# Minibinder recognition of a Leeia SH3b domain-containing protein

The target, an SH3b domain-containing protein from Leeia: MPDRRLLALGLLLWASVASATEYRSASSRAAVLYDAPNASARKLYVVNQGYPAEVLITQGDWVKLRDRSGSLAWGQKSEWSSKRTVLVNVAQLDMRSKPEAAGSVVARVSRDVVLELLPIGKEAQPGWLQVRHRDGVTGWVRLADVWGA

The starting binder, 83 residues long: SLEEKAKELIKEIRKVLKKLPEEKVKELDKKLEEHGGAFSSGPYEKIKKGKYEVEPKTKEDLENYIDVYKAYLEILEEELKRQ

Predicted structure:
């Protein structure tokens, strides 16, 4: 006889923890996305190195991912690292010297550019993220202007 | 050269696209645009430092393009077999 209390406890535990979103980024130069978690599955799409995706399921060597469009696909776990990145989601994004609108613009970045998401530090401000471009430039951007955070 | 290799891959990609139904090609193009994929200018990053634009086209950038083009060509060839 299955123990319904264990099943109910399991569901409650999942609901209690399910608020956190896990993001990973593509670590290979070309990360292929599949319709099922196996190498013989249909190849759907390819993304560039650094592309962020939301991890929904981890199953063996495969991760089920949600992309910016909301589409679901499977990626090889070895091609998706814990390095945090975001995509520029506006036509032109201002990177600023401070986490405020009055901060000087240190760089402007086009839509779809990948930026490394830096850890939350003591300078954190609501609605602002600190990011780094692969050329080494760092700055503050609005949370609303990126995808993957 | 890496440039010659990239040109050959683009040529092969175009050849396969001509064999696919127009609706399939539009579907693939839409998905690429949504992701800033292999054929958008997205992977060639534009960064304006202050008022300067930086749009590097390095050897590493070209190697990244080639790897994406190879993967995309495989996807297209498999899709053609399903038609």
């Amino acid at each position: 006889m299955p123990d319904r209390r264990l099943l109910a406890l399991g569901l409650l535990l999942w609901a209690s923890v399910a608020s956190a979103t896990e993001y990973r980024s593509a670590s290979s130069r070309a990360a292929v996305l599949y319709d099922a978690p196996n190498a013989s599955a249909r190849k759907l799409y390819v993304v560039n190195q650094g592309y962020p995706a939301e991890v929904l399921i981890t199953q063996g060597d495969w991760v089920k991912l949600r992309d910016r469009s909301g589409s679901l696909a499977w990626g090889q776990k070895s091609e998706w690292s814990s390095k945090r990145t975001v995509l520029v989601n506006v036509a032109q994004l201002d990177m600023r010297s401070k986490p405020e609108a009055a901060g000087s613009v240190v760089a402007r970045v086009s839509r779809d550019v990948v930026l490394e998401l830096l850890p939350i530090g003591k300078e954190a401000q609501p609605g602002w993220l600190q990011v780094r471009h692969r050329d080494g430039v760092t700055g503050w951007v609005r949370l609303a202007d990126v995808w993957g955070a | 050269s890496l440039e010659e290799k990239a040109k050959e891959l683009i040529k092969e990609i175009r050849k396969v696209l001509k064999k696919l139904p127009e609706e399939k090609v539009k579907e693939l193009d839409k998905k690429l645009e949504e992701h800033g994929g292999a054929f958008s200018s997205g992977p060639y990053e534009k960064i304006k430092k202050g008022k300067y634009e930086v749009e590097p086209k390095t050897k590493e950038d070209l190697e990244n393009y080639i790897d994406v083009y190879k993967a995309y060509l495989e996807i297209l060839e498999e899709e053609l077999k399903r038609q």

The target's site centres on a strand carrying Tyr45, Val46 and Asn48, bordered by basic residues (Arg29, Arg42, Lys43, Arg134) and a polar patch (Asp67, Ser69, Ser71). The starting binder met it with helices 2 and 4. All structures and effects on binding here are computational predictions, not measurements.

Each trial mutated the best design so far and was compared with it. Because mutations came in groups, explanations are inferences.

## 1. E34P+A71Q+R82T

Binder Glu34, in helix 2, lay against target Ser69; in helix 4, Ala71 met target Val46 and Arg82 met target Arg42. Predicted binding was greatly reduced. Pro34 made a backbone hydrogen bond to target Tyr51, Gln71 touched target Val32 and Val46, and Thr82 disengaged. The binder moved, losing salt bridges to target Arg29 and Lys43. Proline may have strained the helix, or glutamine crowded the interface.

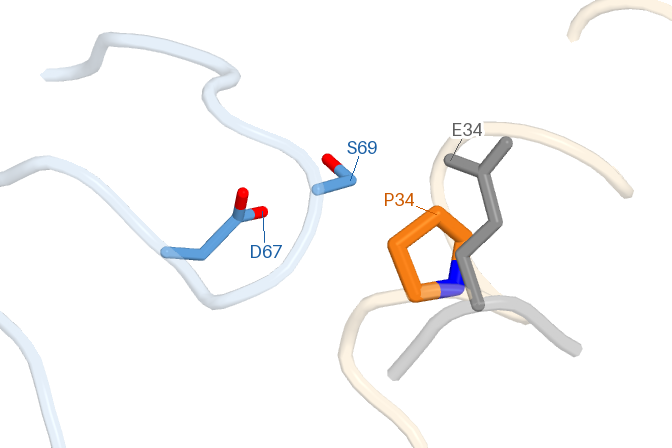
E34P near target Asp67 and Ser69, with the old side chain gray, the new one orange and target residues blue. In every panel, a dashed line is a polar contact in that particular model; only those that persist from model to model count as bonds in the text.

## 2. E33R+K46R+E78W

Binder Glu33 and Lys46 had no steady partners, whereas Glu78 in helix 4 formed a salt bridge with target Lys43. The variant was a much poorer predicted binder. Arg33 grazed target Asp112, Arg46 stayed free, and Trp78 leaned on target Arg42. The binder shifted, and its Asp61 lost target Arg134. Broken ion pairs and added positive charge probably suited this basic site poorly.

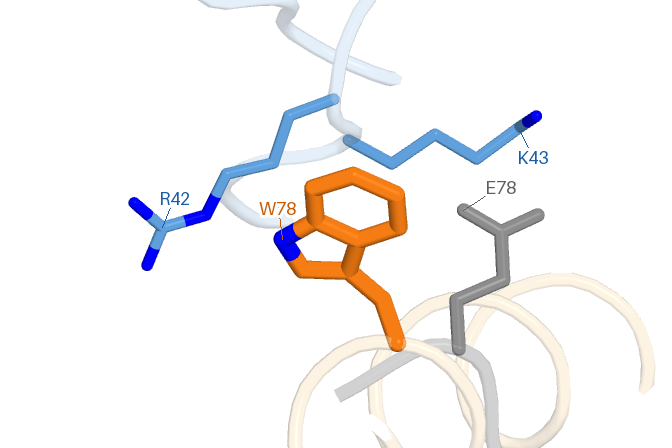
E78W with target Arg42 and Lys43.

## 3. K24F+L32H+E74K

Binder Lys24 sat near the similarly charged target Arg42, Leu32 brushed target Tyr45, and Glu74 paired with target Lys43. Predicted binding was essentially unchanged. The binder repositioned, and each new side chain only skimmed the same partner. Either the Glu74 bridge mattered little, or relief of repulsion at position 24 offset its loss.

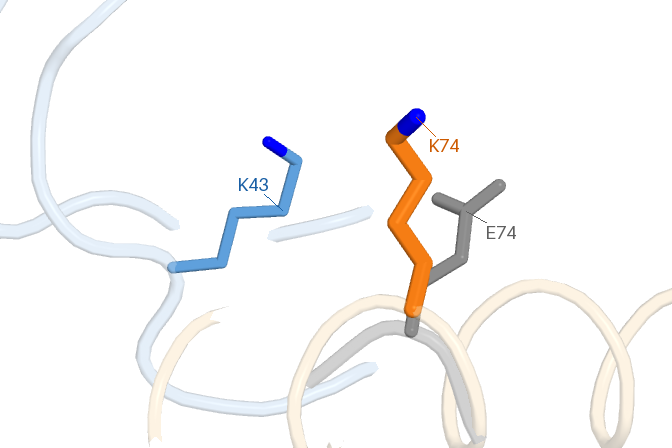
E74K beside target Lys43.

## 4. K31R+E63Q+R82K

Binder Lys31, in helix 2, rested on target Tyr45 and bonded to target Asp67 and Ser71. Binder Glu63 paired with target Arg29, and Arg82 adjoined target Arg42. These substitutions were expected to hurt binding. Arg31 merely brushed target Leu44, Gln63 kept contact without the ion pair, and Lys82 remained near Arg42. Though conservative, the changes removed salt bridges, a likely cost.

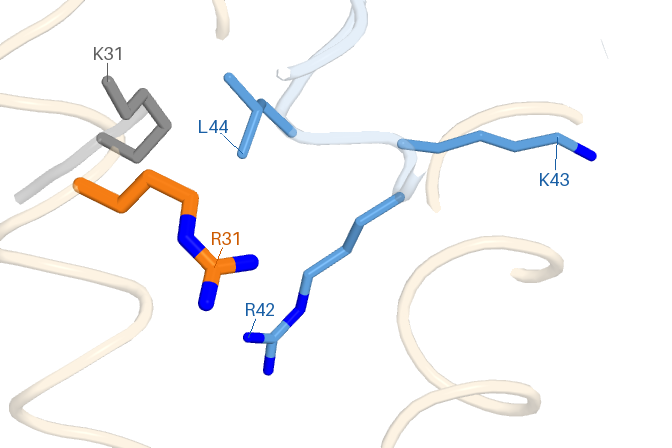
K31R with target Arg42, Lys43 and Leu44, the old binder laid onto the new pose.

## 5. K31V+A38E+Y69F

Binder Lys31 contacted target Tyr45, Asp67 and Ser71, while Ala38, in the loop after helix 2, and Tyr69, in helix 4, had no steady partners. Predicted binding improved, and all three mutations were carried forward.

With the binder reseated, Val31 kept only the Tyr45 contact and Phe69 made none. Glu38 hydrogen-bonded to target Asn48, lay against target Val113 and formed a salt bridge with target Arg134. Glutamate suits such a spot, offering methylenes for packing and a carboxylate for arginine. This new anchor plausibly outweighed the lost lysine bonds.

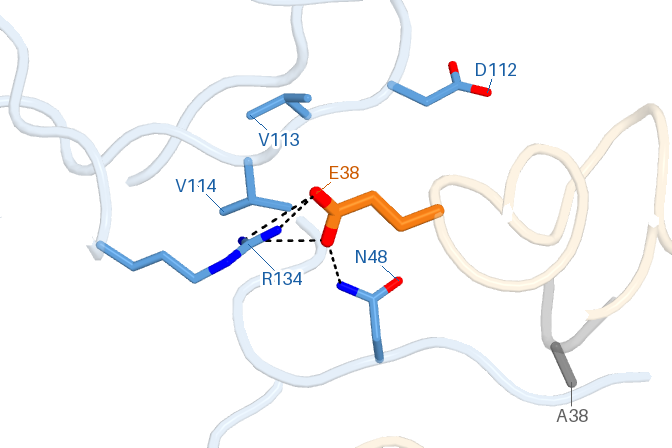
A38E with target Asn48, Asp112, Val113, Val114 and Arg134, the old binder laid onto the new pose.

## 6. E38R+D67G+V68I

Binder Glu38 held target Asn48, Val113 and Arg134. In helix 4, Asp67 paired with target Arg29, and Val68 touched target Ala30, Val46 and Asn48. The changes were expected to reduce affinity sharply. Ile68 kept those contacts as the binder moved, but Arg38 and Gly67 made only glancing ones. Losing acidic partners for both arginines probably dominated, and glycine may have loosened the helix.

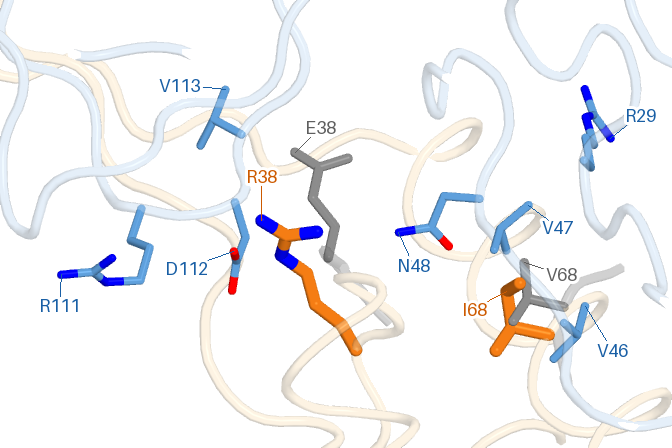
V68I and E38R near target Arg29, Val46, Asn48, Asp112 and Val113.

## 7. K24F+E38L+I75E

Binder Lys24 neighboured target Arg42, Glu38 bridged to target Arg134, and Ile75 in helix 4 lay across target Lys43 and Tyr45. Predicted binding fell steeply. No reliable binding arrangement emerged, so new contacts could not be assigned. K24F had been tolerated in trial 3, casting suspicion on removing the loop's charge or placing one in a hydrophobic contact.

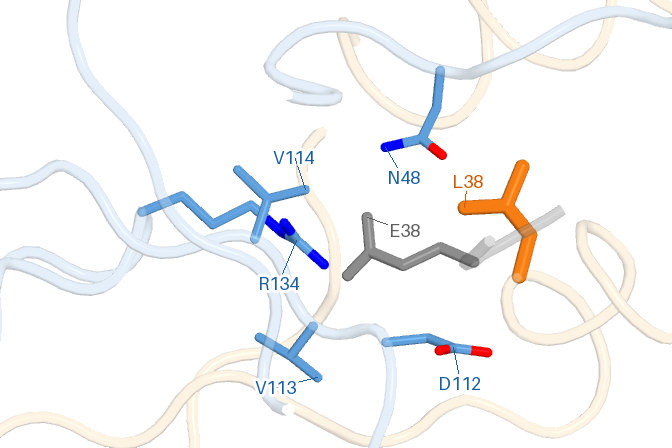
E38L near target Asn48, Val113 and Arg134, the variant laid onto the earlier design's pose.

## 8. V31L+G37S+E38H

Binder Val31 rested on target Tyr45, Gly37 skimmed target Asn48, Tyr51 and Asp112, and Glu38 engaged target Asn48, Val113 and Arg134. The result was a poorer predicted binder. Leu31 only grazed target Leu44, and Ser37 and His38 only Asn48. Leucine perhaps fitted less well than compact valine, and histidine could not replace the carboxylate.

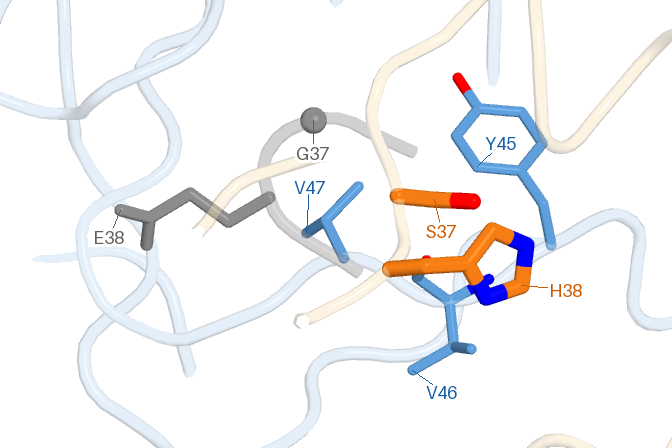
E38H and G37S with target Tyr45, Val46 and Val47, the old binder laid onto the new pose.

## 9. E38D+N64H+D67A

Binder Glu38 paired with target Arg134, while Asn64 and Asp67 both bonded to target Arg29. Predicted binding was reduced. In a shifted complex, His64 touched target Arg29 and Gln49, and Ala67 touched Arg29, without the former polar bonds. Asp38 had no steady contact despite keeping the charge, suggesting that glutamate's extra reach mattered.

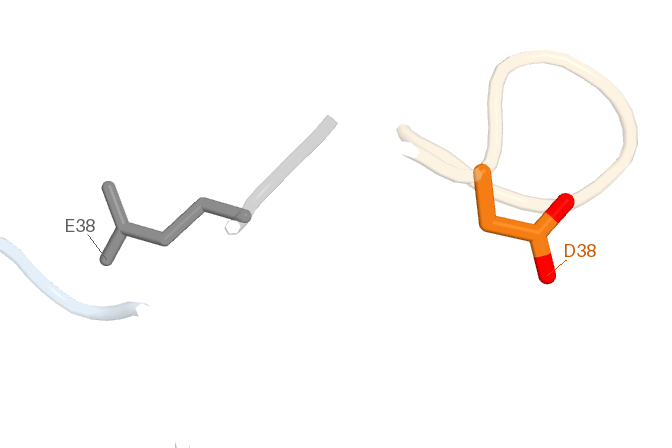
E38D, the old binder laid onto the new pose, with no target residue close enough to draw.

## 10. A6I+P43A+Y72Q

Binder Ala6, in helix 1, and Pro43, in the loop, lacked steady contacts; Tyr72 in helix 4 lay against target Val46. The set was expected to enhance affinity and was carried forward.

Ile6 and Ala43 stayed off the target, and Gln72 still met Val46. Binder Glu38 gave up its original bond to target Asn48 but gained a backbone-to-backbone bond with target Asp112. Binder Phe39 settled against Asn48 with a backbone hydrogen bond, while Val68 left target Ala30. The benefit seemed indirect, perhaps because removing proline or the bulky tyrosine let the loop sit better.

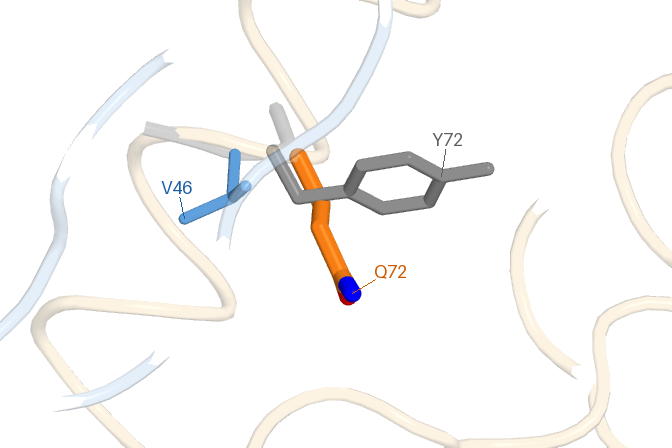
Y72Q beside target Val46.

## 11. E38N+S40E+N64Q

Binder Glu38 engaged target Asn48, Asp112, Val113 and Arg134; Ser40 touched target Val47 and bonded to Asn48; Asn64 met target Arg29. Predicted affinity declined. Gln64 gained hydrogen bonds to the target backbone at Arg29 and Gln49, but Asn38 scarcely reached Asn48, Glu40 disengaged, and binder Phe39 lost contacts. Gains on the helix apparently could not repay losses in the loop.

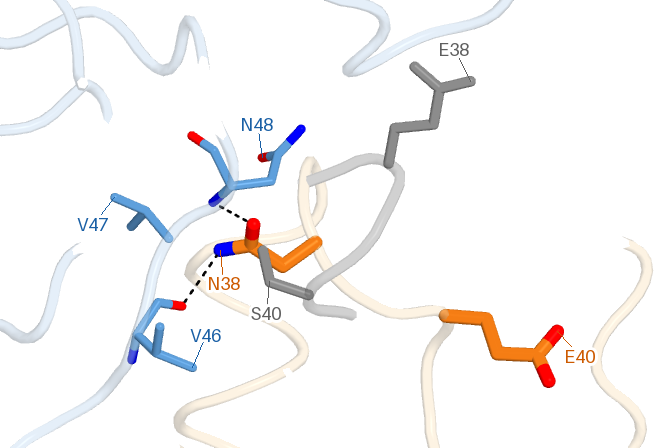
E38N and S40E with target Val46, Val47 and Asn48, the old binder laid onto the new pose.

## 12. E12K+G36S+R82K

Binder Glu12 was off the interface, loop residue Gly36 skimmed target Tyr51, Arg68 and Asp112, and Arg82 adjoined target Arg42. There was no appreciable change in predicted binding, and the mutations were not kept. Ser36 hydrogen-bonded to all of glycine's neighbours, Lys12 stayed free, and Lys82 remained near Arg42. The contacts did not explain why the added bonds brought no gain.

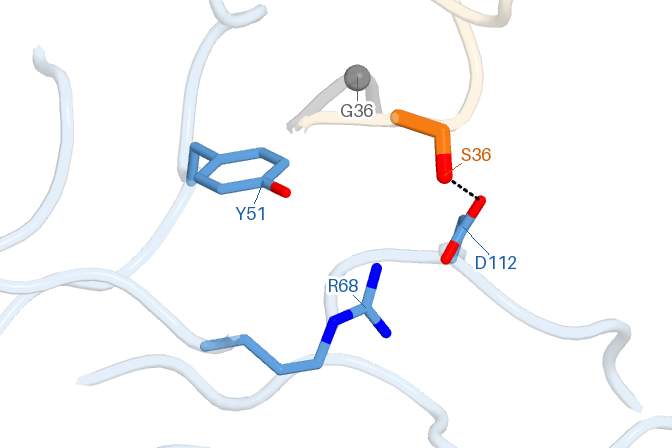
G36S with target Tyr51, Arg68 and Asp112.

## 13. K24Y+H35N+R82N

Binder Lys24 and Arg82 flanked target Arg42. His35, in helix 2, lay against target Tyr45 and hydrogen-bonded to target Tyr51, Asp67 and Ser69. The variant was a far poorer predicted binder. Tyr24 grazed Arg42, Asn82 disengaged, and Asn35 kept only faint contacts. Binder Glu38 also lost its backbone bonds, so histidine, combining a ring with polar nitrogens, may have helped position the loop.

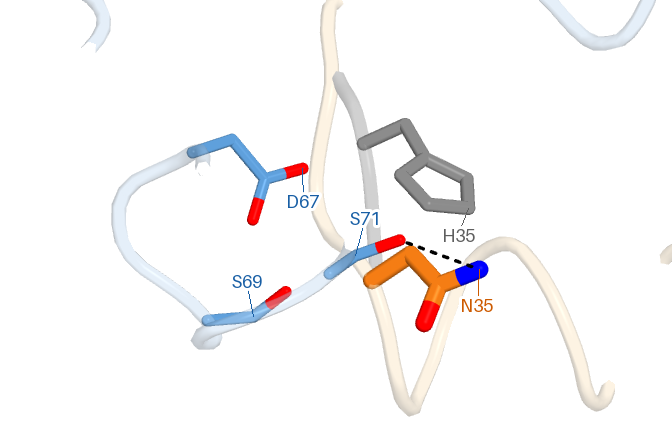
H35N with target Asp67, Ser69 and Ser71, the old binder laid onto the new pose.

## 14. G37S+E38W+F39H

Binder Gly37 lay lightly by target Asn48, Tyr51 and Asp112, while Glu38 and Phe39 both engaged target Asn48 and Arg134. These mutations were expected to hurt binding. Ser37 bonded to Asn48 and touched Asp112, but Trp38 met only Asn48, His39 disengaged, and binder Ser40 lost its hold. Aromatic bulk seemed no substitute for the salt bridge and the loop's fit.

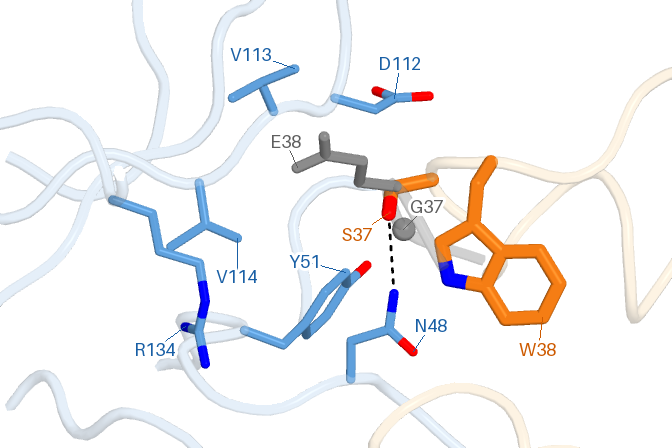
E38W and G37S near target Asn48, Tyr51, Asp112, Val113 and Arg134.

## 15. S40G+D67G+E74R

Binder Ser40 contacted target Val47 and Asn48, while Asp67 and Glu74 paired with target Arg29 and Lys43, respectively. Predicted binding dropped markedly. Gly40 lost contact, Gly67 grazed target Ala30, Arg74 grazed Lys43, and backbone bonds from binder His35 and Glu38 disappeared. Since trial 3 tolerated charge reversal at position 74, the glycines were the likelier causes.

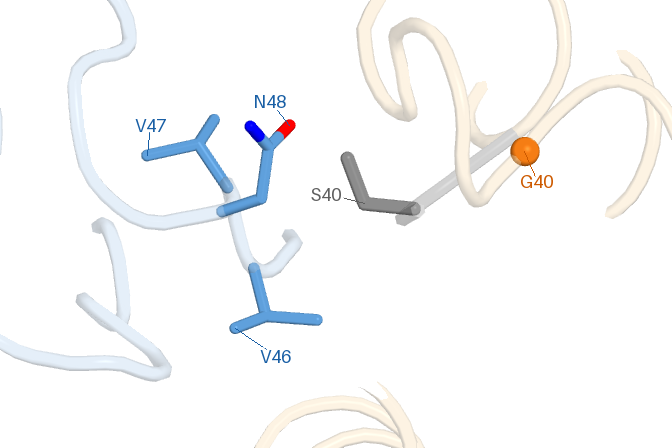
S40G with target Val46, Val47 and Asn48.

## 16. E38R+D61Y+E63S

Binder Glu38 and Asp61 both formed salt bridges with target Arg134, as Glu63 did with target Arg29. The combination was expected to reduce affinity. Arg38 retained only target Val113, Tyr61 leaned on Arg134, and Ser63 hardly reached Arg29. Binder Phe39 also lost contacts. Stripping acids from around the arginines was the probable cost.

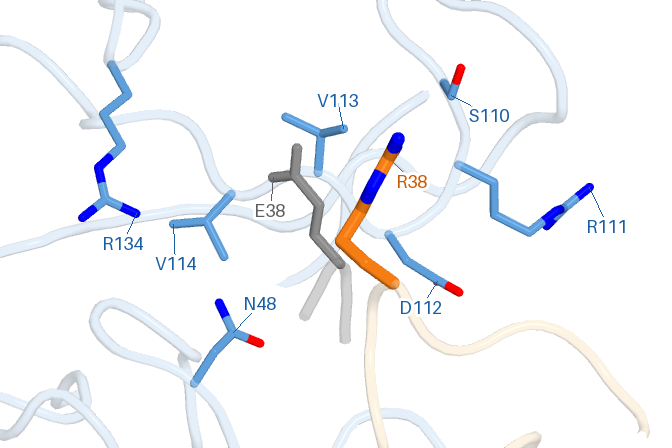
E38R near target Asn48, Arg111, Asp112, Val113 and Arg134.

## 17. V68I+E78Y+E79P

Along binder helix 4, Val68 touched target Asn48, and Glu78 and Glu79 paired with target Lys43 and Arg42, respectively. Predicted binding was severely reduced. Ile68 added target Ala30 and Tyr78 rested on Arg42, but Pro79 disengaged and the loop lost backbone bonds. Both ion pairs were gone, and proline probably distorted the helix.

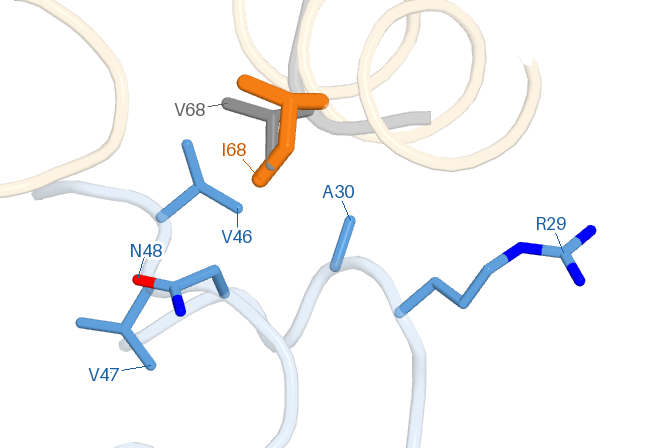
V68I with target Arg29, Ala30, Val46, Val47 and Asn48.

## 18. H35A+A71V+R82W

Binder His35 engaged target Tyr45, Tyr51, Asp67 and Ser69; Ala71 met target Val46; Arg82 met target Arg42. This was a poorer predicted binder. Val71 kept its partner and Trp82 had none. Ala35 preserved only the backbone bond to Tyr51, again suggesting that the histidine side chain contributed.

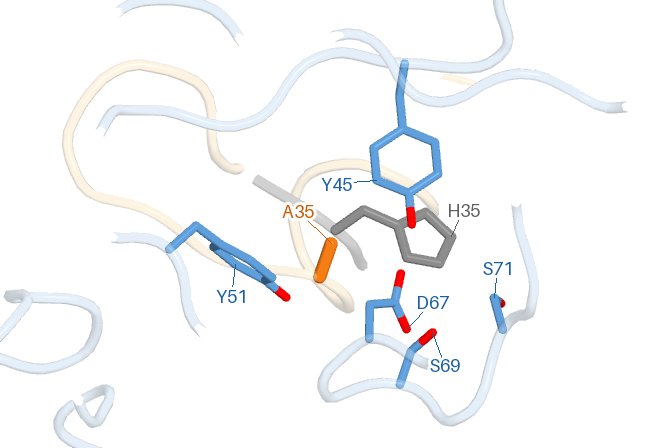
H35A with target Tyr45, Tyr51, Asp67, Ser69 and Ser71.

## 19. V31A+E34N+D61N

Binder Val31 lay against target Tyr45, Glu34 brushed target Ser69, and Asp61 paired with target Arg134. The changes were expected to hurt binding badly. Ala31 lost contact, Asn34 skimmed target Tyr51 and Ser69, and Asn61 only grazed Arg134. Binder residues 38–40 also lost contacts, suggesting that the hydrophobic contact and ion pair on either side had supported the loop.

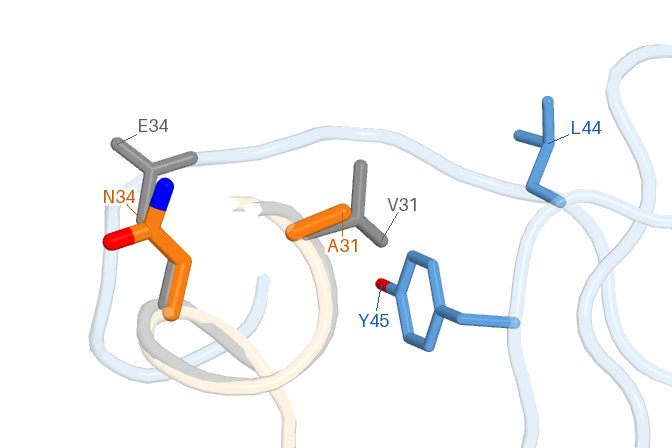
E34N and V31A with target Leu44 and Tyr45.

## The best design

The best design, from trial 10, carried A6I+K31V+A38E+P43A+Y69F+Y72Q. Its predicted binding was much improved over the start, and its interface was modelled with confidence.

Its sequence: SLEEKIKELIKEIRKVLKKLPEEKVKELDKVLEEHGGEFSSGAYEKIKKGKYEVEPKTKEDLENYIDVFKAQLEILEEELKRQ

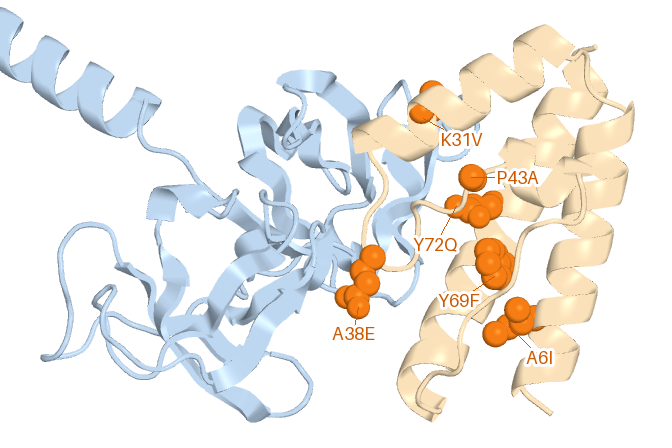
The whole final complex, with the target pale blue, the binder pale orange and side chains that differ from the start as orange spheres.

## What this target wants from a binder

The predictions favor a binder loop of Glu38, Phe39 and Ser40 fitted around target Asn48, with glutamate supplying both charge and reach toward target Arg134. Every variant replacing Glu38 fared worse, although none changed it alone. In helix 2, they favor compact, hydrophobic Val31 against target Tyr45, and His35 linking that ring to target Asp67 and Ser69.

Along binder helix 4, they favor acids facing the target's basic residues: Asp61 for Arg134, Glu63 and Asp67 for Arg29, Glu78 for Lys43 and Glu79 for Arg42. Between these, nonpolar Val68, Ala71 and Ile75, together with Gln72, covered the target's central strand. Binder positions 24 and 74 appeared more forgiving.

The predictions argue against proline or glycine substitutions in the contacting helices, charge at binder position 75, and trading ion pairs for aromatic bulk. Above all, they disfavor changes that unseat the loop, even when new contacts form elsewhere.